The starting design is an 87-residue minibinder that rests two of its helices and a loop against an archaeal preprotein translocase subunit, SecB. All structures and binding outcomes described here come from computation, not measurement.

Target sequence: MIVGDKITKVDAKRGKLKRGLKIETKPEITKISSEEIFAAGEKKEGALVDFTFNISYGKSGHINLEGSLFITGEDEELKQLQKEWKKNKKINDNVFPSLLNRIFEVGLITAIPLSKTLGLPVPLQLPRVNPKQ

Starting binder: SSEQRRRLRRVFKRVLRRYLPDVDLDFLDSDDPDSEFKFQQLIVLVELYGDSPEVIEAFGSYGVSPEDTRQLLRQMKILIRYFRRNQ

In silico complex, binder last:
């Protein structure tokens, strides 16, 4: 269960805007570790999921974010999550979609105002059907 | 559920194709991680920023008028809300 989130670093830059601007958005989990959290006045053992949320505008700029999700759950479930990550850099399929959803939410909430501030397009790019233009 | 999410993708594809004929929407047919990333990005964008001038302008780069974009986003918001309520 995700109980919190934060952005810890913002690195954003505007370059020269070009025609045919390609926008790529890449979320990535970088670390999973143990974390104590306070809930209802009590310390609880949880996990910290560190992530990056990087938007590339090619040479026209970037919006690169670092952040963390705070999660709780059964102690054995959290231990298994950390063990699998440490061993294989993998996250089980029952947990990964919810982590990904929250990373996109936190990332886009932060990145869209920044794109406006820098005069960069909203980070939306859909594939086109005409690859032989 | 995963079945309801797959159904949402199919309905999204039908709605999006009416407005975006030049976009390759085949990613909505797949459950692979890259396709899921694109789908989730679209949901968050529509749900949180669908009324914003910035989102309307982004769809304009794909040839969708502001009026059509507002109608498209309204339909997509209704669909997202419906599927979340009926999980």

The binder's third helix lays F37, V44, L45, L48 and Y49 along a largely hydrophobic surface that includes target L100, F104, L108, I109 and I112. Its fourth helix meets the target loop running from V122 to V129, and binder D22 and D24 pair with the end of that loop through backbone hydrogen bonds. Every mutation below is in the binder, and each trial is compared with the current lead, initially this design.

Q: Binder F37, in the third helix, touches target P27, L100 and F104. What is the expected affinity change for F37L?

A: None to speak of, so the lead stays. The variant's placement is uncertain, but leucine may supply enough hydrophobic surface to stand in for the ring.

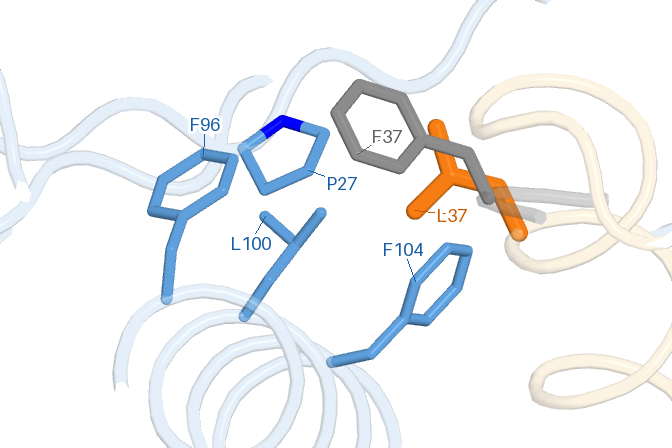
F37L near target P27, L100 and F104, with the old side chain in gray, the new one in orange and target residues in blue. In every panel, a dashed line is a polar contact in that particular model; a bond that most other predictions lack is treated as absent in the text.

Q: Binder loop residue D22 shares a backbone hydrogen bond with target V129, while binder F37 lies against target P27, L100 and F104. Is D22Y+F37M worth making?

A: Probably not; binding is predicted to fall. No reliable arrangement emerges, and the cost could come from replacing the loop's small acid, the helix's rigid ring, or both.

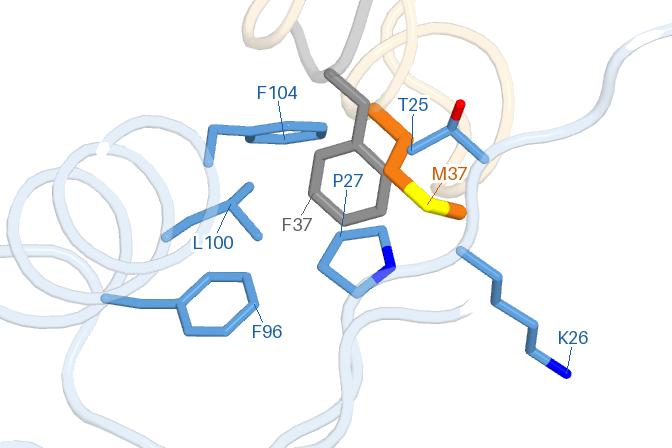
The F37M half of the pair, with target P27, F96, L100 and F104.

Q: L20, in a binder loop, only grazes target L126. Is binding enhanced by L20F?

A: No, it is predicted to be essentially unaltered. The ring's contacts are unresolved, and the position may be too peripheral for extra bulk to matter.

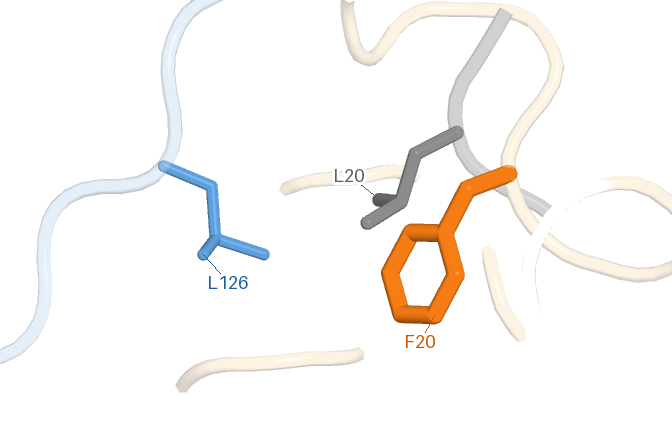
L20F beside target L126.

Q: A58, in the binder's fourth helix, rests against target L124. In short, what is the expected effect of A58V?

A: It is expected to have no real effect. The model cannot place this variant with confidence, though a modest increase in size seems tolerable here.

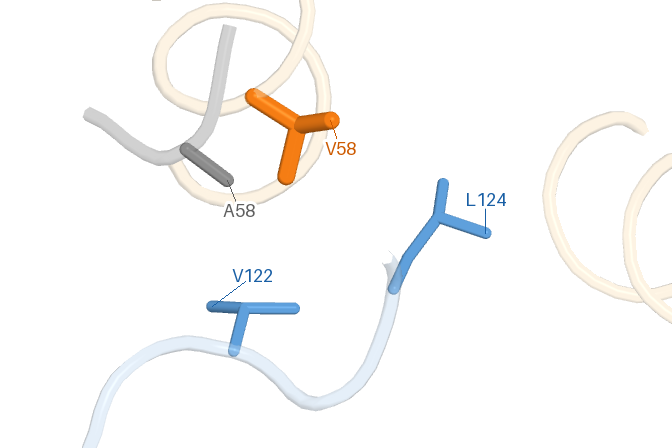
A58V with target V122 and L124.

Q: R5, in the binder's first helix, just brushes target N101. What affinity change is expected for R5T?

A: Essentially none. There is no dependable picture of the complex, but the result suggests that arginine's glancing contact contributes little.

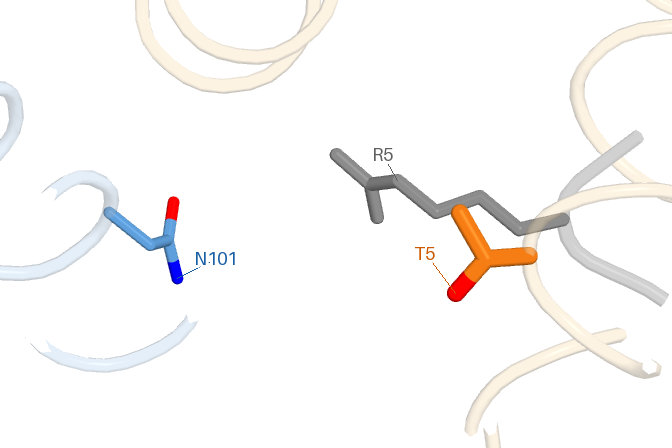
R5T and target N101.

Q: L45, in the binder's third helix, nestles among target I112, V122 and L124. Is L45V worth it?

A: Not for binding; no change is expected. Of those partners, valine keeps only L124, and binder A58 loses touch with that same target residue. The starting design appears to absorb the thinner packing, for reasons the contacts do not reveal.

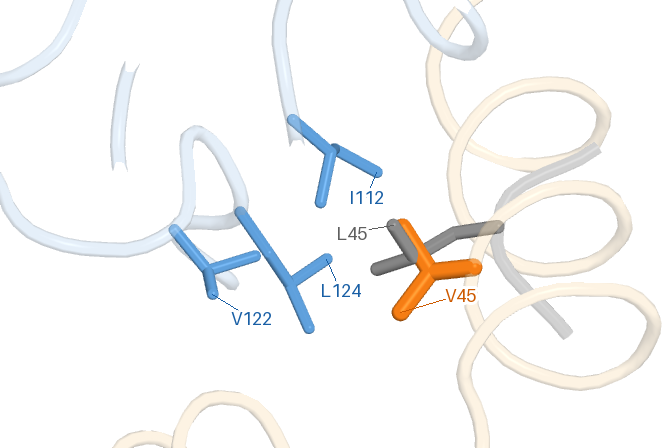
L45V among target I112, V122 and L124.

Q: E54, in the binder's fourth helix, forms a salt bridge with target K116 and touches target V122. Does E54F enhance binding?

A: No, predicted binding is diminished, and the starting design remains the current lead. Where the ring sits is unclear, but it cannot form a salt bridge with lysine, which is a likely source of the loss.

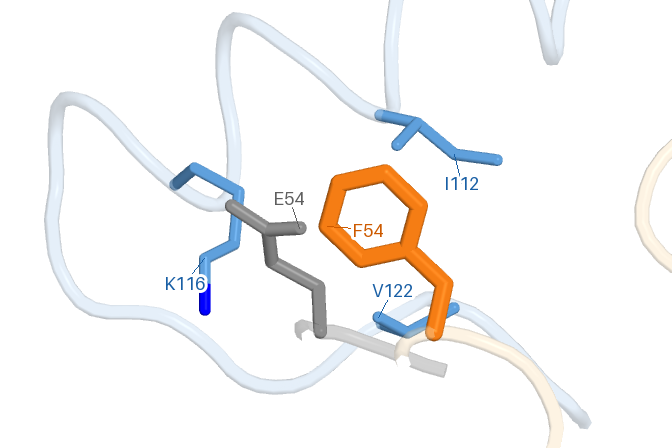
E54F near target I112, K116 and V122.

Q: In the binder's third helix, Q40 contacts target N101 and F104. Its neighbour Q41 touches target F104 and hydrogen-bonds to target T25 and the P123 backbone. What is the expected effect of Q40Y+Q41N?

A: It is expected to enhance binding, and this variant becomes the current lead. Y40 keeps the same partners. N41 retains the P123 bond but trades target T25 and F104 for L108 and L124. Elsewhere, binder P33 reaches target L100, and binder F37 adds target F53 and L108. Tyrosine's broad ring and asparagine's shorter reach may seat the helix more snugly, though neither mutation can be credited alone.

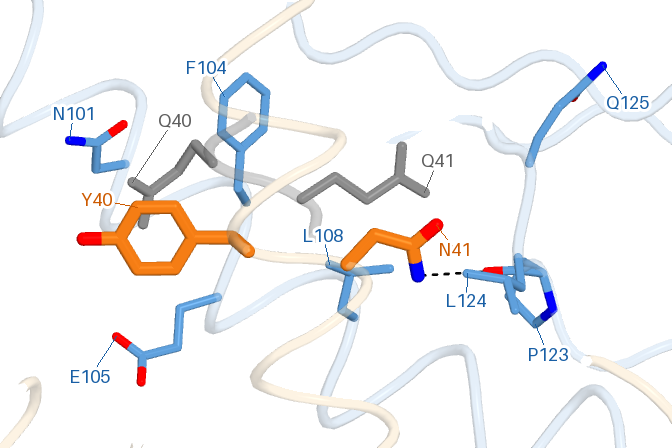
Q40Y+Q41N with target N101, F104, L108, P123 and L124.

Q: In this lead, binder R5 still only skims target N101. What is the expected affinity change for R5E?

A: An increase, so R5E is carried forward. E5 has no lasting contact with the target. Binder F37 shifts from target T25 and F53 to P27 and L100, binder K38 gains target Q125, and binder P33 leaves target L100. Since R5T was neutral earlier, an indirect effect of the negative charge is plausible, but the contacts do not establish a cause.

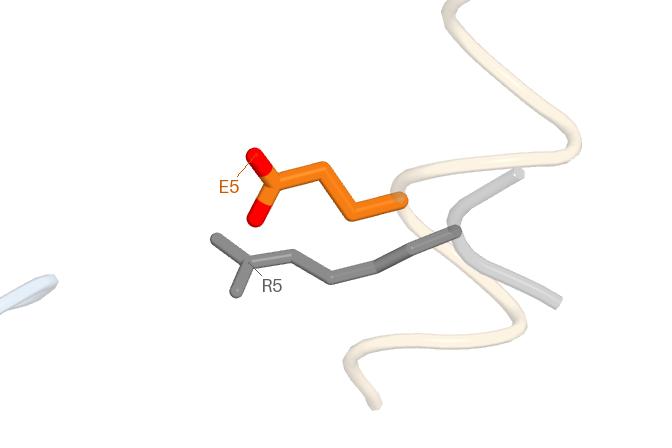
R5E with the old binder laid onto the new pose, and no target residue near enough to draw.

Q: F59, in the binder's fourth helix, lies against target L124 and L126. Is F59Y worth making?

A: Probably not; binding is predicted to fall sharply. The variant has no trustworthy placement. One possibility is that the added hydroxyl lands among leucines, shedding water without finding a hydrogen-bond partner.

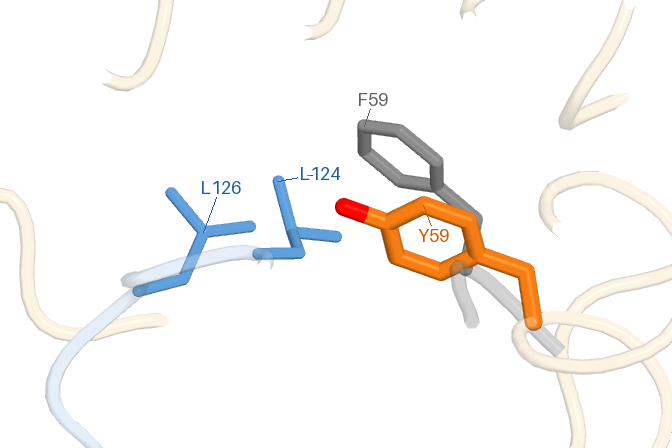
F59Y laid onto the earlier design's pose, beside target L124 and L126.

Q: Binder Y40 covers target L100, N101 and F104. Binder Y62, in the fourth helix, touches target L124, L126 and R128 and hydrogen-bonds to the L126 backbone. Is binding enhanced by Y40I+Y62L?

A: No, it is predicted to be greatly diminished, and the new contacts are uncertain. Smaller aliphatic side chains offer neither tyrosine's flat face nor its hydroxyl, which may explain the drop, although the two mutations cannot be separated.

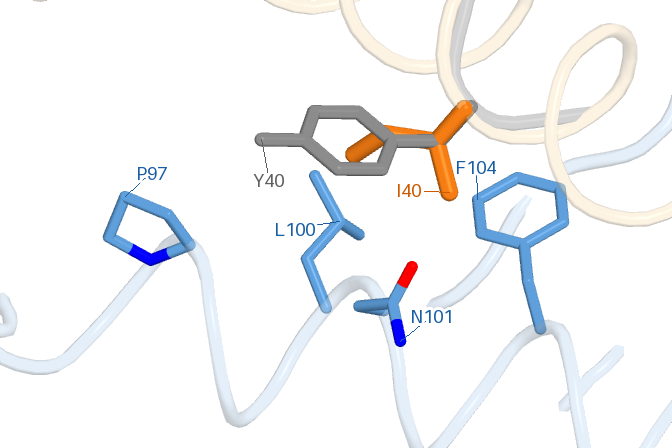
Y40I laid onto the earlier design's pose, with target P97, L100, N101 and F104.

Q: Binder D22 pairs with the backbone of target V129, and binder A58 touches target L124. Briefly, what should D22F+A58L do to binding?

A: It is expected to diminish binding severely, with no clear bound arrangement. Leucine might crowd a site that earlier accepted valine, or an aromatic residue might unsettle the binder loop. D22Y also appeared in a losing pair, but neither trial isolates that position.

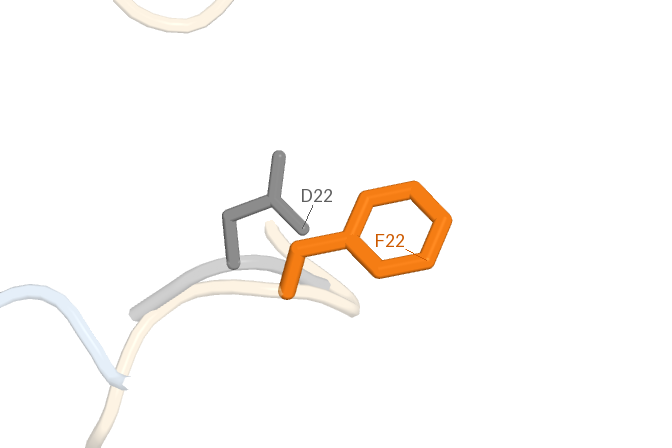
D22F laid onto the earlier design's pose, with no target residue close enough to show.

Q: L48, in the binder's third helix, leans on target E105 and I109. What affinity change is expected for L48I?

A: A large decrease. The variant's contacts cannot be assigned reliably. Isoleucine matches leucine in size but branches closer to the backbone, so shape probably matters here as well as hydrophobicity.

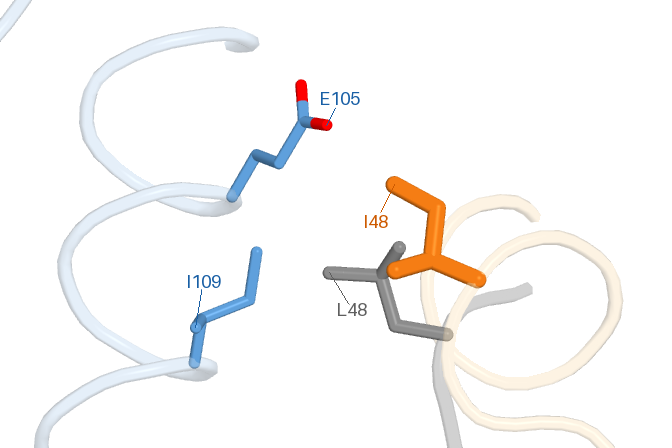
L48I next to target E105 and I109.

Q: Binder N41 now touches target F104 and hydrogen-bonds to the backbone of target P123 and Q125. Binder S61, in the fourth helix, bonds through its backbone to target R128. Is N41P+S61N worth it?

A: Probably not; a steep fall in binding is predicted. N61 preserves the R128 bond. P41 still touches F104 but loses the hydrogen bonds, and binder K38 parts from target Q125. Proline is the likelier culprit, since it lacks a side-chain amide and strains helices, though the paired trial cannot prove it.

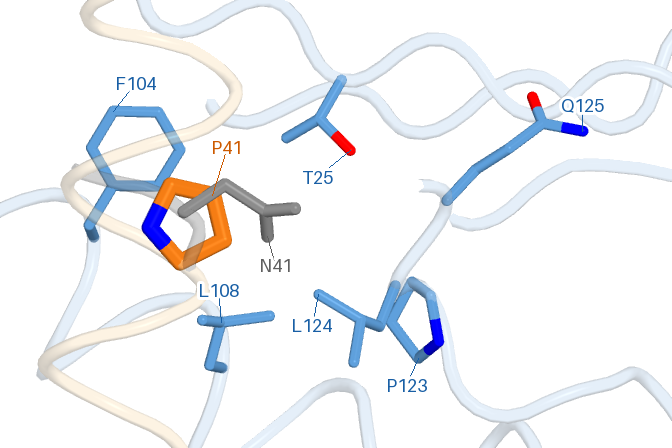
The N41P half of the pair, with target F104, P123, L124 and Q125.

Q: The current lead keeps N41, beside target F104 and bonded to the backbone of target P123 and Q125. Does N41L enhance binding?

A: No, modelled binding is much diminished. The complex is poorly defined, but leucine's side chain cannot make hydrogen bonds. Together with the proline result, this suggests that the site favors an amide able to grip the target backbone, as both glutamine and asparagine do.

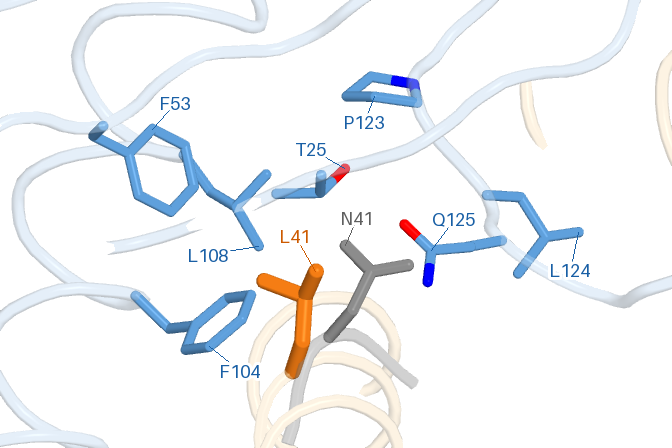
N41L laid onto the earlier design's pose, near target F104, L108, P123 and Q125.

Q: Binder E54 now engages the target through its salt bridge with K116. What is the expected effect of E54D?

A: It is expected to enhance binding, and E54D joins the current lead. D54 keeps the salt bridge and also touches target V122. The shorter acid may allow a closer fit while preserving the charge that E54F removed.

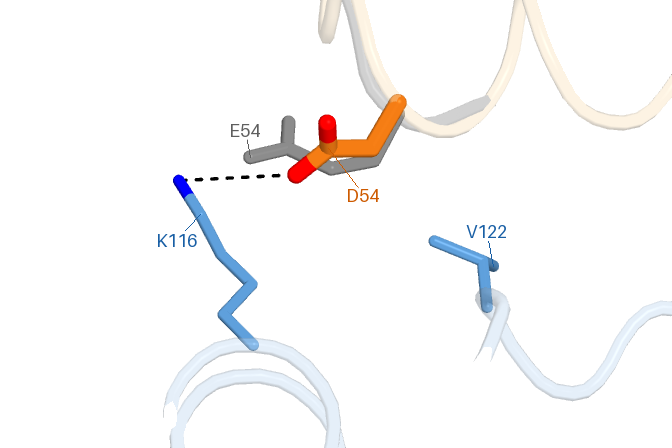
E54D with target K116 and V122.

Q: V44, in the binder's third helix, sits against target F104, E105 and L108. What is the expected affinity change for V44Y?

A: A large decrease. Y44 keeps F104 and E105, reaches target N101 and hydrogen-bonds to its backbone, but gives up L108. Binder R84, in the fifth helix, also loses its hydrogen bond to N101. Tyrosine seems too long for this site, and its new bond apparently fails to repay the losses.

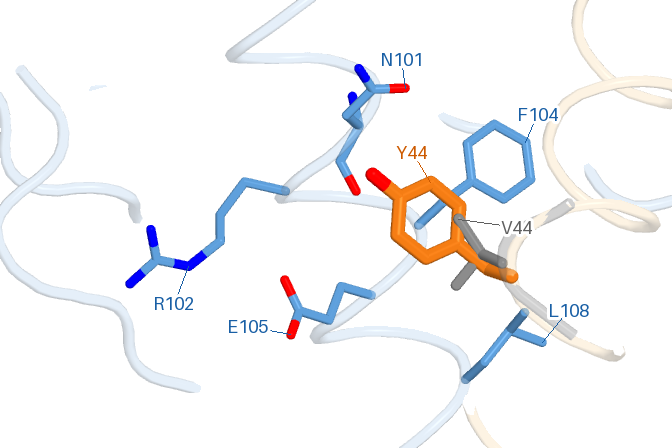
V44Y among target N101, F104, E105 and L108.

Q: In the current lead, L45 contacts target L108, V122 and L124. Is L45V worth making on this background?

A: Probably not; binding is predicted to drop heavily, and the valine's position is unresolved. The same mutation was neutral in the starting design. The intervening changes may have made leucine's reach more important, so tolerance in one design need not carry over to another.

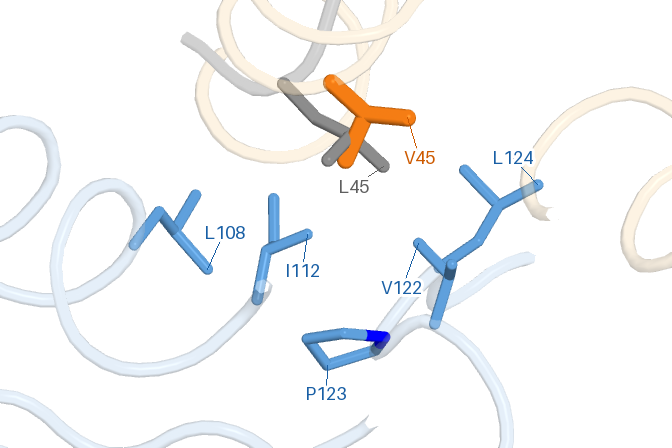
L45V with target L108, I112, V122 and L124.

Q: Binder L45 therefore remains between target L108, V122 and L124. Is binding enhanced by L45F?

A: No, it is predicted to be strongly diminished. F45 keeps those partners and adds target I112 and P123, but the backbone pairing slips: binder D22 moves from target V129 to N130, and binder D24 from target P127 to R128. Binder V23 loses target L126, while binder Y62 gains a bond to the target's P127 backbone. The larger ring may gain local contact by pushing the target loop out of register.

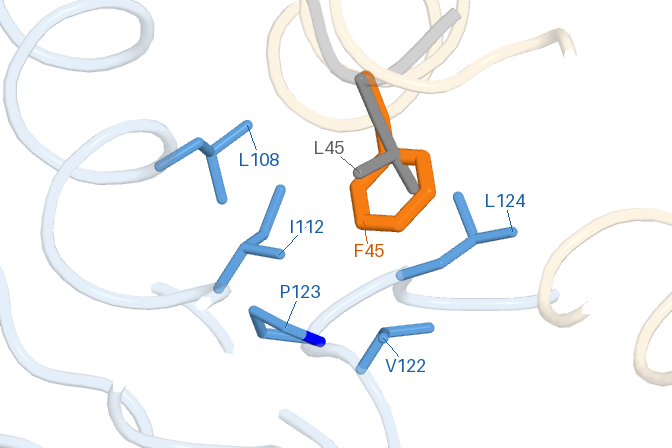
L45F surrounded by target L108, I112, V122, P123 and L124.

The best design overall carries R5E+Q40Y+Q41N+E54D. It is predicted to bind far better than the start, and its interface is modelled with confidence.

Final binder: SSEQERRLRRVFKRVLRRYLPDVDLDFLDSDDPDSEFKFYNLIVLVELYGDSPDVIEAFGSYGVSPEDTRQLLRQMKILIRYFRRNQ

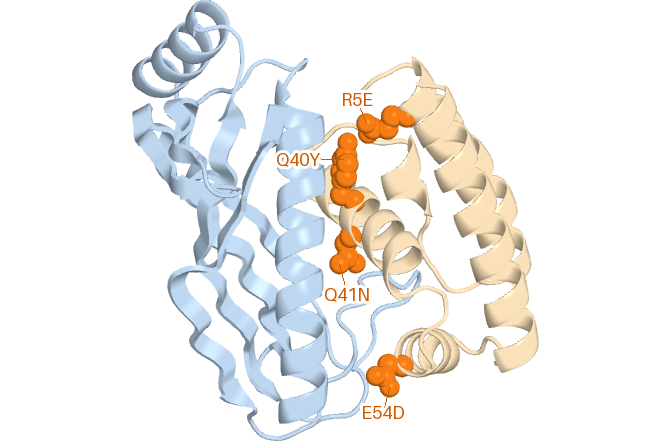
The final complex, with the target in pale blue, the binder in pale orange and the side chains that differ from the start as orange spheres.

Against this target, the predictions favor a closely fitted hydrophobic core. Binder V44, L45 and L48 cover the target helix around F104, L108 and I109, with L45 also reaching the target loop, and binder F59 meets target L124. Added bulk at binder 44 or 45, altered branching at 48 and a hydroxyl at 59 are all disfavored, as is shortening 45 in the improved design. Binder positions 20, 37 and 58 accept modest hydrophobic swaps, at least in the starting design.

Around that core, the predictions favor an amide at binder 41 to bond with the target backbone, best seen as asparagine alongside tyrosine at 40, and a short acid at 54 facing target K116. They also favor glutamate at binder 5, though it makes no steady contact. Finally, they support keeping the binder's tyrosines at 40 and 62, whose removal was tested only jointly, and avoiding changes that shift the backbone pairing of binder D22 and D24 with target V129 and P127.